# Shaping a minibinder against a strand edge and its neighbouring loops

An exposed β-strand offers backbone hydrogen bonds that almost any sequence could make, so a binder must find its specificity in the surrounding side chains. Here those included both greasy groups, which favor burial, and acidic ones, which are costly to bury without a partner. The target was an endonuclease/exonuclease/phosphatase domain-containing protein from Actinomycetota, or possibly one domain of it.

Target sequence: MIGDLNAEIDEARIRTLTDAGFVDTHLAAGNPECPPEGGTNCTSGIGGDTDLDGLDIADQTLRSRIDFVLARPPDGCQLVVDVDDADGDGTHTGLWANEPLPEPIGGLYWPSDHAGIQADVGVDCG

Starting 70-residue minibinder: HSYFFAFAEPKKKSGNRRIYRFVIWKVNKLAQLPAERILEELLKNPSLRELYESSPAFRESVERFIRRFR

A model of the two together, with the target as the first chain:
Amino acid sequence: MIGDLNAEIDEARIRTLTDAGFVDTHLAAGNPECPPEGGTNCTSGIGGDTDLDGLDIADQTLRSRIDFVLARPPDGCQLVVDVDDADGDGTHTGLWANEPLPEPIGGLYWPSDHAGIQADVGVDCG
Amino acid sequence: HSYFFAFAEPKKKSGNRRIYRFVIWKVNKLAQLPAERILEELLKNPSLRELYESSPAFRESVERFIRRFR
């Protein structure tokens, strides 16, 4: 299950999936939860009500985590998240496009109103 | 309006373990950025840069996505 679920991890829609054995790969990899004040571990909240409104404002932050990669292993297998970290390369599961551009492009500091997710998900079946 | 980029492929190495790499990006608002600037933002991430350089399928998926904004 992947994408924008328009719900935070503790809401009923997401709890239904996690109760069924789906794993929140962001948290399982060791990334922090999106805090109430927002930040780089959040996935949504840039801009205003119009398509481009607010992407031109550098001084803002993402405010909620509503985009996910949720994974459930096949029966008899284990889910292993952050597999490449065991090899020590340090880039396994996390967010991207979650900070303003250092220099604006076409007057815009934010490429999108959402951050992106990159997740390495290992499946160990014995 | 809303755009969704999604990509998945197996990584090449893991001993007895199969590893799948997922990349997703939901876009409800899209800056009128040139396609090259969208690519530059993606390539700032070292893992995505490695994937872009090593996977023709990923390069094609990215090119198809950014063509929507040209």

All structures and binding outcomes here were predicted by computer, and none was measured.

In the starting model, the binder's second strand paired with the target between I117 and V123, while its first two helices lay against target W96 and nearby residues. Each mutant was compared with the baseline, the best design up to that point. Swaps always refer to the binder.

## N28R+E41Q+S47V

Binder E41, in the first helix, rested on target A97. N28, in a loop, grazed target D113, and S47, in the second helix, grazed target T91, H92 and Q118.

Predicted binding was stronger, and this mutant became the baseline. Q41 packed on target L101 and P111 and hydrogen-bonded to the backbone of target Y109. R28 made a backbone hydrogen bond to target D113, and V47 packed on target Q118. A neutral amide probably suited the greasy loop better than a carboxylate, though the three swaps shared the credit.

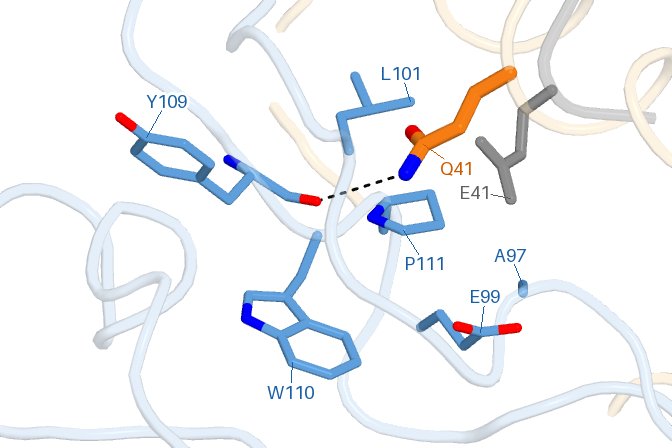
E41Q beside target A97, L101, Y109 and P111, with the old side chain gray, the new one orange and target residues blue. In every panel, a dashed line is a polar contact in that particular model; the text counts only contacts that most of the models share.

## N16F+R18L+K29E

Binder N16 touched target G126, and R18 paired its backbone with target V123. K29 lay against target D53 and D113, making backbone hydrogen bonds to target S112 and D113.

The mutant ranked far lower, and its pose shifted. F16 found target V83, but L18 lost the strand pairing and E29 had no lasting contact. Placing a negative charge beside two aspartates plausibly drove that loop away.

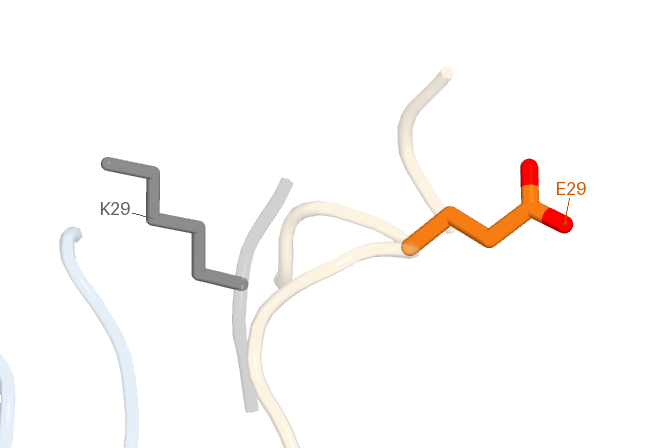
K29E, with the old binder overlaid on the new pose and no target residue near enough to draw.

## P46R+E50D

Neither P46 nor E50, both in the binder's second helix, had a steady hold on the target.

The result was a predicted loss. The new residues made no steady contact either, and small rearrangements elsewhere offered no clear explanation. An indirect effect on the helix was possible, since aspartate supports helices less well than glutamate.

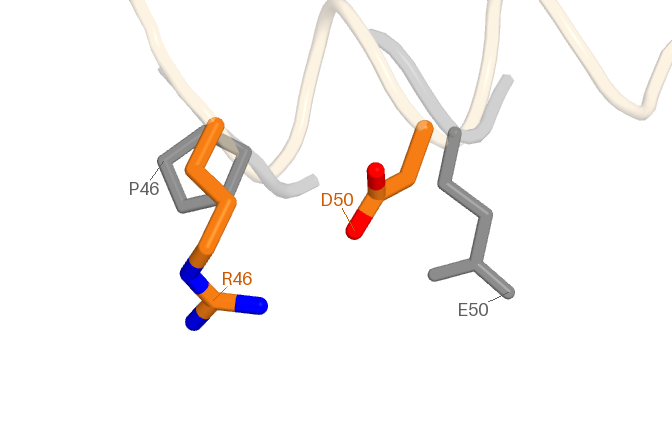
P46R and E50D, with no target residue close enough to show.

## N16G+I24L+L33I

Binder I24, on the pairing strand, packed on target V69 and I117. Loop residue L33 covered target I105, G106 and L108, while N16 touched target G126.

Predicted binding weakened, and the binder shifted. L24 kept its backbone bond to target I117 but packed only on V69. I33 retained only target L108, and G16 lost its contact. Leucine and isoleucine branch differently, so these seemingly mild exchanges may have loosened the fit.

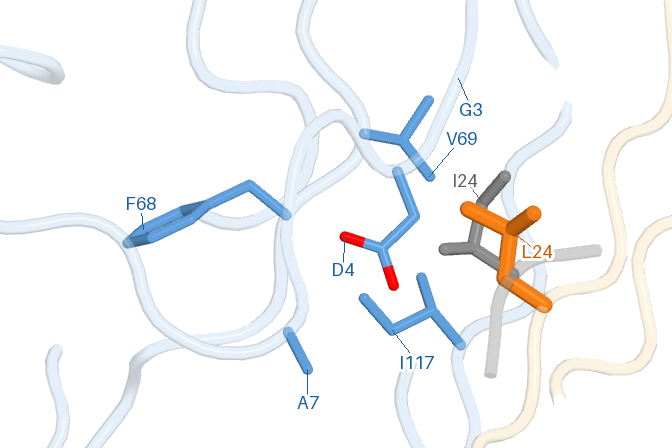
I24L among target G3, D4, A7, F68, V69 and I117.

## I38L+L48F

Binder I38, in the first helix, had no steady target contact. L48, in the second, packed on target W96.

A large predicted gain made this the new baseline, with the earlier three swaps retained. L38 reached target P111, F48 stayed on target W96, and binder E40 and Q41 picked up target I105. An aromatic ring may have covered the tryptophan more fully, while leucine may have seated the helix better. Neither swap was tested alone.

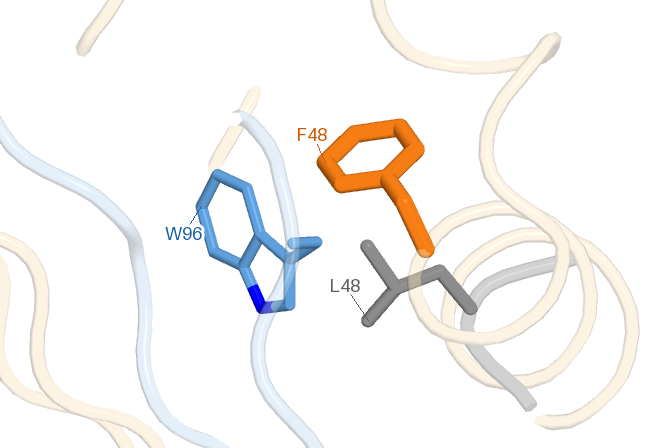
L48F next to target W96.

## G15S+I24L+P46R

Binder G15 and P46 had no steady partners. I24 packed on target V69 and shared a backbone bond with target I117.

This combination ranked far below the baseline. L24 traded V69 for packing on target A7 and I117, S15 stayed free, and R46 formed a salt bridge with target D84. The new bridge was evidently not enough, perhaps because binder R17, R21 and K29 each lost a contact.

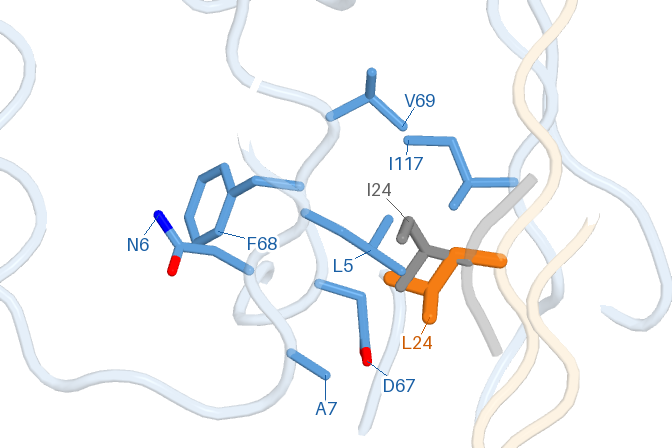
I24L with target L5, A7, F68, V69 and I117.

## S14D+R18F+R21F

Binder S14 brushed target D87, R18 paired with the backbone of target V123, and R21 formed a salt bridge with target D120.

Predicted binding was far weaker, and the model could not place the binder with confidence. No new contacts could therefore be read. Removing two positive charges and adding a negative one probably suited this acidic surface poorly.

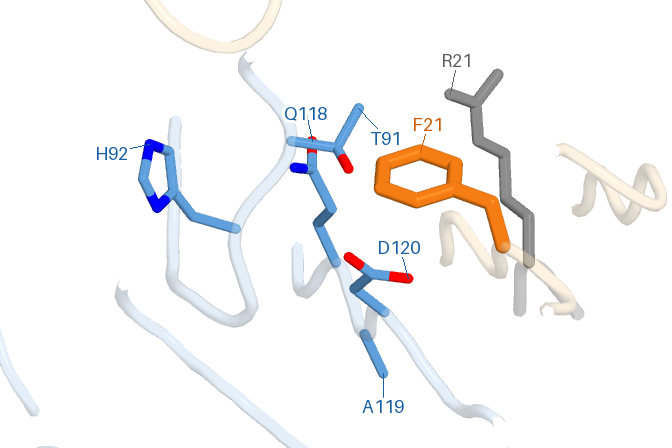
R21F near target T91, H92, Q118, A119 and D120.

## S14P+I19V+I24L

Binder S14 lightly touched target D87, and I19 skimmed target T91 and D120 through G122. I24 sat on target V69 and paired with target I117.

The mutant ranked lower. V19 packed on target G90, T91 and D120, but P14 had no steady contact and L24 kept only its backbone bond. Binder R17 also lost its salt bridge to target D124, possibly because proline reshaped its loop.

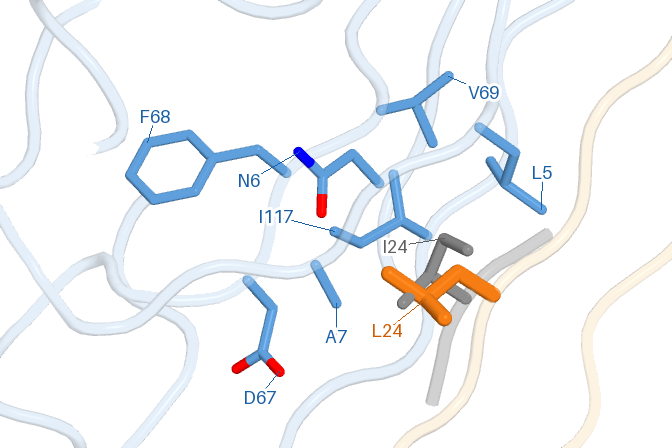
I24L surrounded by target L5, N6, A7, V69 and I117.

## R17E+F48W

Binder R17 lay across target V80, G122 and D124, forming a salt bridge with the last. F48 packed on target W96.

The predicted loss was large. E17 merely grazed target V80, as might be expected when attraction to an aspartate turns into repulsion. W48 still packed on target W96, although its extra bulk may have contributed, and binder K29 lost backbone bonds to target S112 and D113.

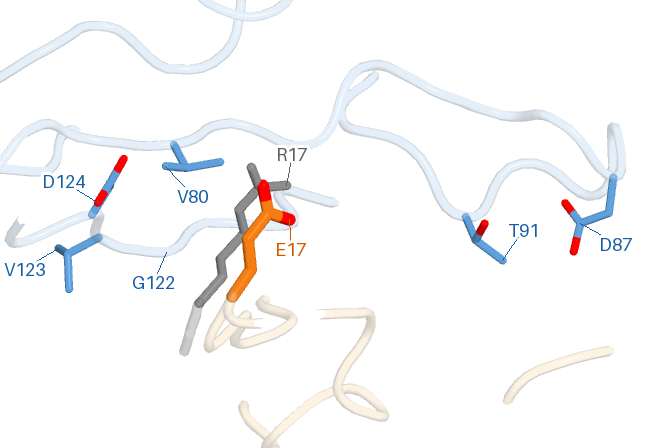
R17E beside target V80, G122, V123 and D124.

## L30A+A31F+V47P

Binder L30 skimmed target L55, P111 and S112. A31 packed on target P111 and hydrogen-bonded to its backbone, while V47 rested on target W96.

Predicted binding came out weaker. A30 and F31 made no steady contacts, P47 only brushed target W96 and Q118, and binder K29 lost its backbone bonds. Phenylalanine may have been too large for such a close approach, and proline may have disturbed the second helix.

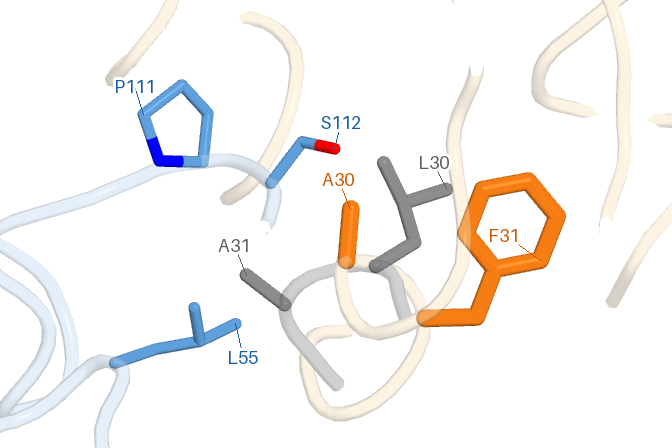
A31F and L30A near target L55, P111 and S112, with the old binder overlaid on the new pose.

## I24V+Q32I+L38M

Binder I24 packed on target V69 and L38 on target P111. Q32 sat loosely near target D51, D53 and L108.

These swaps brought a large predicted loss. M38 spread across target L101, I105, L108 and P111, V24 touched target I2 in place of V69, and I32 grazed only target L108. Meanwhile, binder K29 lost target D53 and backbone bonds to target S112 and D113. Broader greasy contact apparently could not make up for a loosened loop.

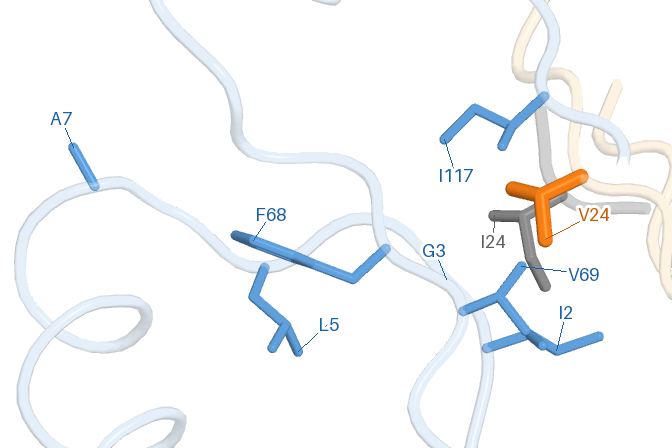
I24V among target I2, G3, L5, V69 and I117.

## S14P+R68A

Binder S14 just reached target D87. R68, in the third helix, had no steady target contact.

The pair ranked far lower. Neither new residue held the target, yet binder R17 lost its salt bridge to target D124 and R18 its backbone bond to target V123. Proline may have strained the approach to the strand, though a contribution from R68A could not be excluded.

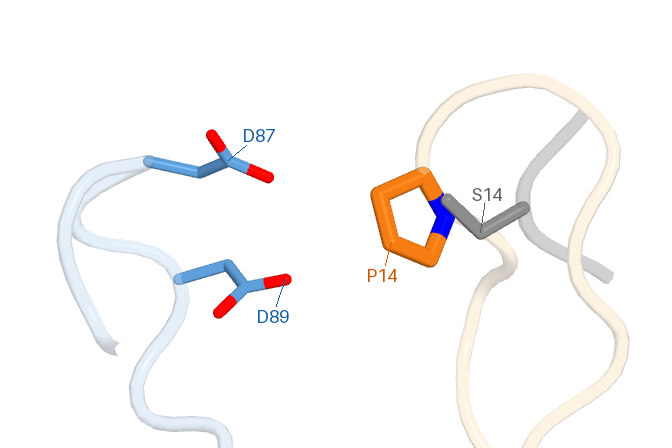
S14P near target D87 and D89.

## Y20V+W25H+F48R

Binder Y20 paired with target V121 and packed on target V123. W25 lay on target W96, S112 and G116 and hydrogen-bonded to the backbone of target H114. F48 also rested on target W96.

Predicted binding fell steeply, and no reliable pose emerged. The likely cause was the combined removal of large aromatic surfaces, with more polar groups replacing two partners of the target tryptophan.

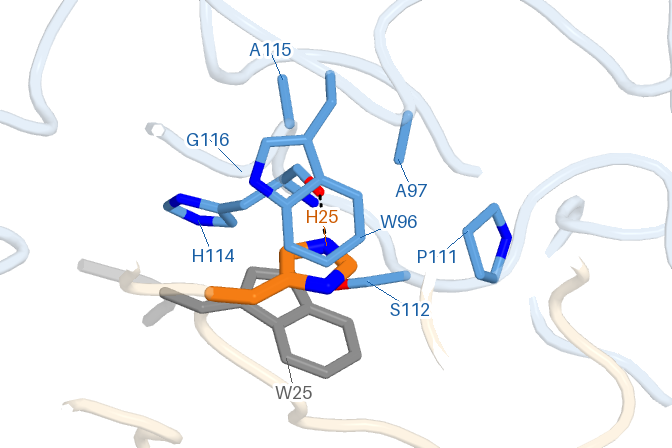
W25H with target W96, P111, S112, H114 and G116.

## S14P+G15S

In the loop preceding the binder's pairing strand, S14 grazed target D87 and G15 had no steady partner.

The mutant ranked far beneath the baseline. Neither replacement made a lasting contact, while binder R17 lost packing on target D124 and Y20 on target V123. Proline restricts the backbone, and serine allows fewer conformations than glycine, so the loop may have lost a shape it needed.

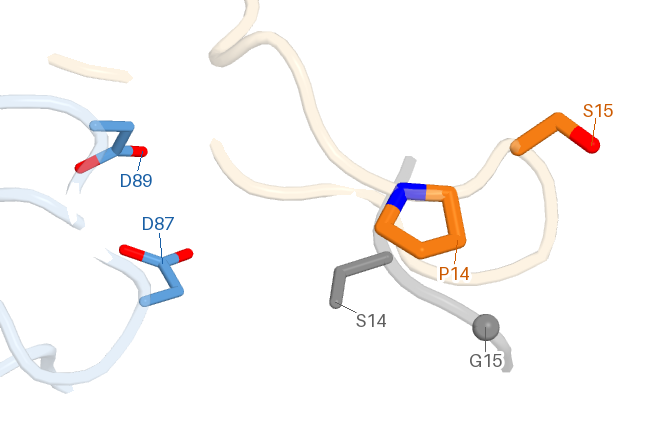
S14P and G15S beside target D87 and D89.

## Y20L+F22Y+Q41N

Binder Y20 packed on target V123, and F22 on target I2 and V121. Q41 touched target L101, I105 and P111 and hydrogen-bonded to the backbone of target L108.

A predicted loss followed. L20 moved to target I2 and Y22 to target L5 and V121, both keeping their strand pairing. N41 retained target L101 and P111 but lost I105 and the hydrogen bond, suggesting that the shorter amide could not reach.

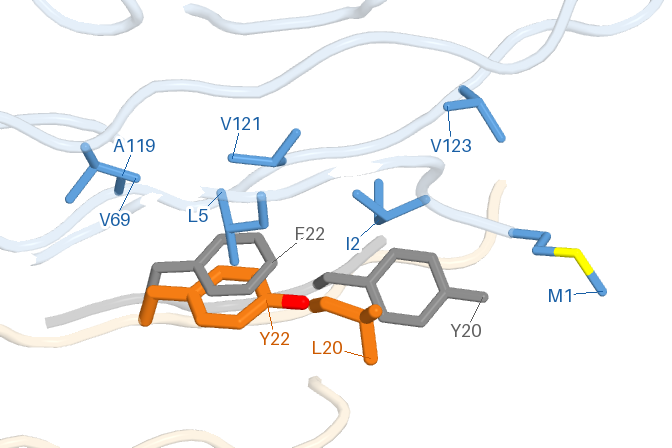
F22Y and Y20L with target I2, L5, A119, V121 and V123.

## S14Y+L33Y+N45V

Binder S14 brushed target D87, L33 packed on target I105 and L108, and N45 lay on target W96.

Predicted binding was much weaker. Y14 reached target A86, and Y33 hydrogen-bonded to the backbone of target I105 while packing on G106 and L108. V45, however, only skimmed target W96 and A97, and binder R21, R28 and K29 each lost contact with an aspartate. The bulky rings may have displaced the binder's loops.

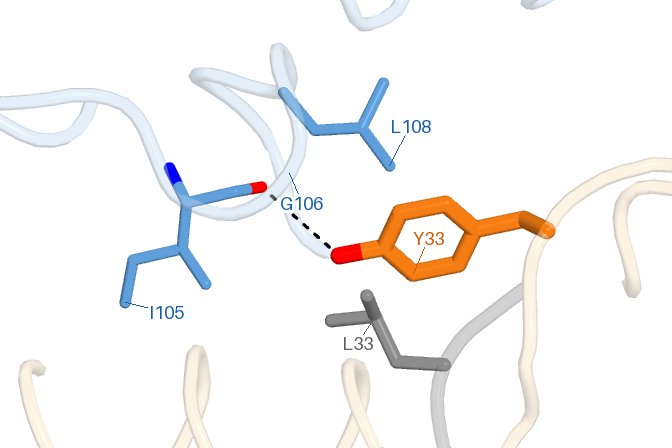
L33Y by target I105, G106 and L108, with the old binder superimposed on the new pose.

## I19Y+E40P+L51V

Binder I19 lay lightly over target T91 and D120 through G122. E40 packed on target I105, and L51 on target Q118.

The ranking dropped sharply. Y19 hydrogen-bonded to target D89 and packed on G122, and V51 kept target Q118, but P40 lost its contact. Proline lacks the backbone NH that a helix needs, so distortion of the first helix was a plausible cause.

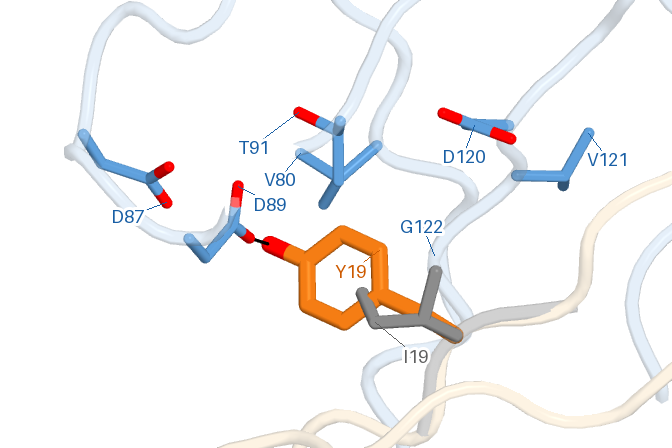
I19Y near target D89, T91, D120 and G122.

## R21D+V47K

Binder R21 formed a salt bridge with target D120, and V47 packed on target W96.

The mutant ranked lower. D21 put a negative charge close to target D120, and K47 left the tryptophan for target G94. The binder also lost the bridge from R17 to target D124. Charge repulsion and poorer greasy packing probably both mattered.

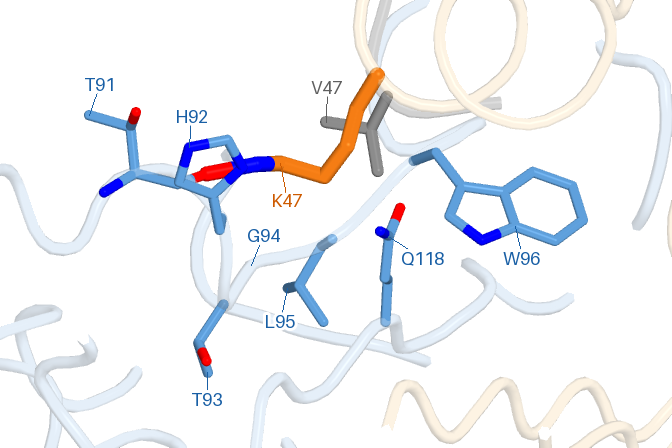
V47K beside target G94, L95, W96 and Q118.

## The design carried forward

The best design combined N28R+E41Q+S47V with I38L+L48F. It ranked far above the start, and its interface was predicted with confidence.

Final sequence: HSYFFAFAEPKKKSGNRRIYRFVIWKVRKLAQLPAERLLEQLLKNPVFRELYESSPAFRESVERFIRRFR

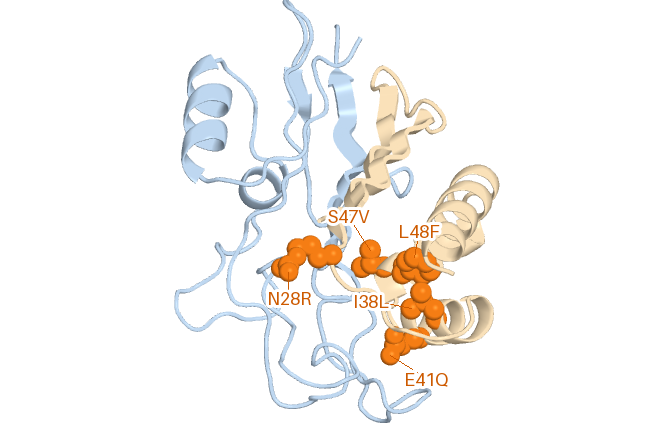
The final complex, with the target pale blue, the binder pale orange and side chains changed from the start as orange spheres.

## What the predictions favor

Because swaps came in groups, preferences at single positions remained inferences. The predictions favored a strand paired with target I117, A119, V121 and V123, carrying aromatics at binder positions 20, 22 and 25 and isoleucine at 24. Every mutant that changed I24 ranked lower.

Target W96 was best served by a hydrophobic cluster of binder V23, W25, L42, V47 and F48. The target loop from L101 to P111 suited leucines at binder 33 and 38, a small residue at 31 and a long neutral amide at 41.

The acidic rim favored positive charge: binder R17 at target D124, K11 and R21 at target D120, and K29 at target D53 and D113, with the loop around K29 close enough for backbone hydrogen bonds.

The predictions argued against acids at binder 17, 21 or 29, prolines at 14, 40 or 47, loss of G15, and bulky rings in the contacting loops. New contacts were seldom worth having when established ones were lost alongside them.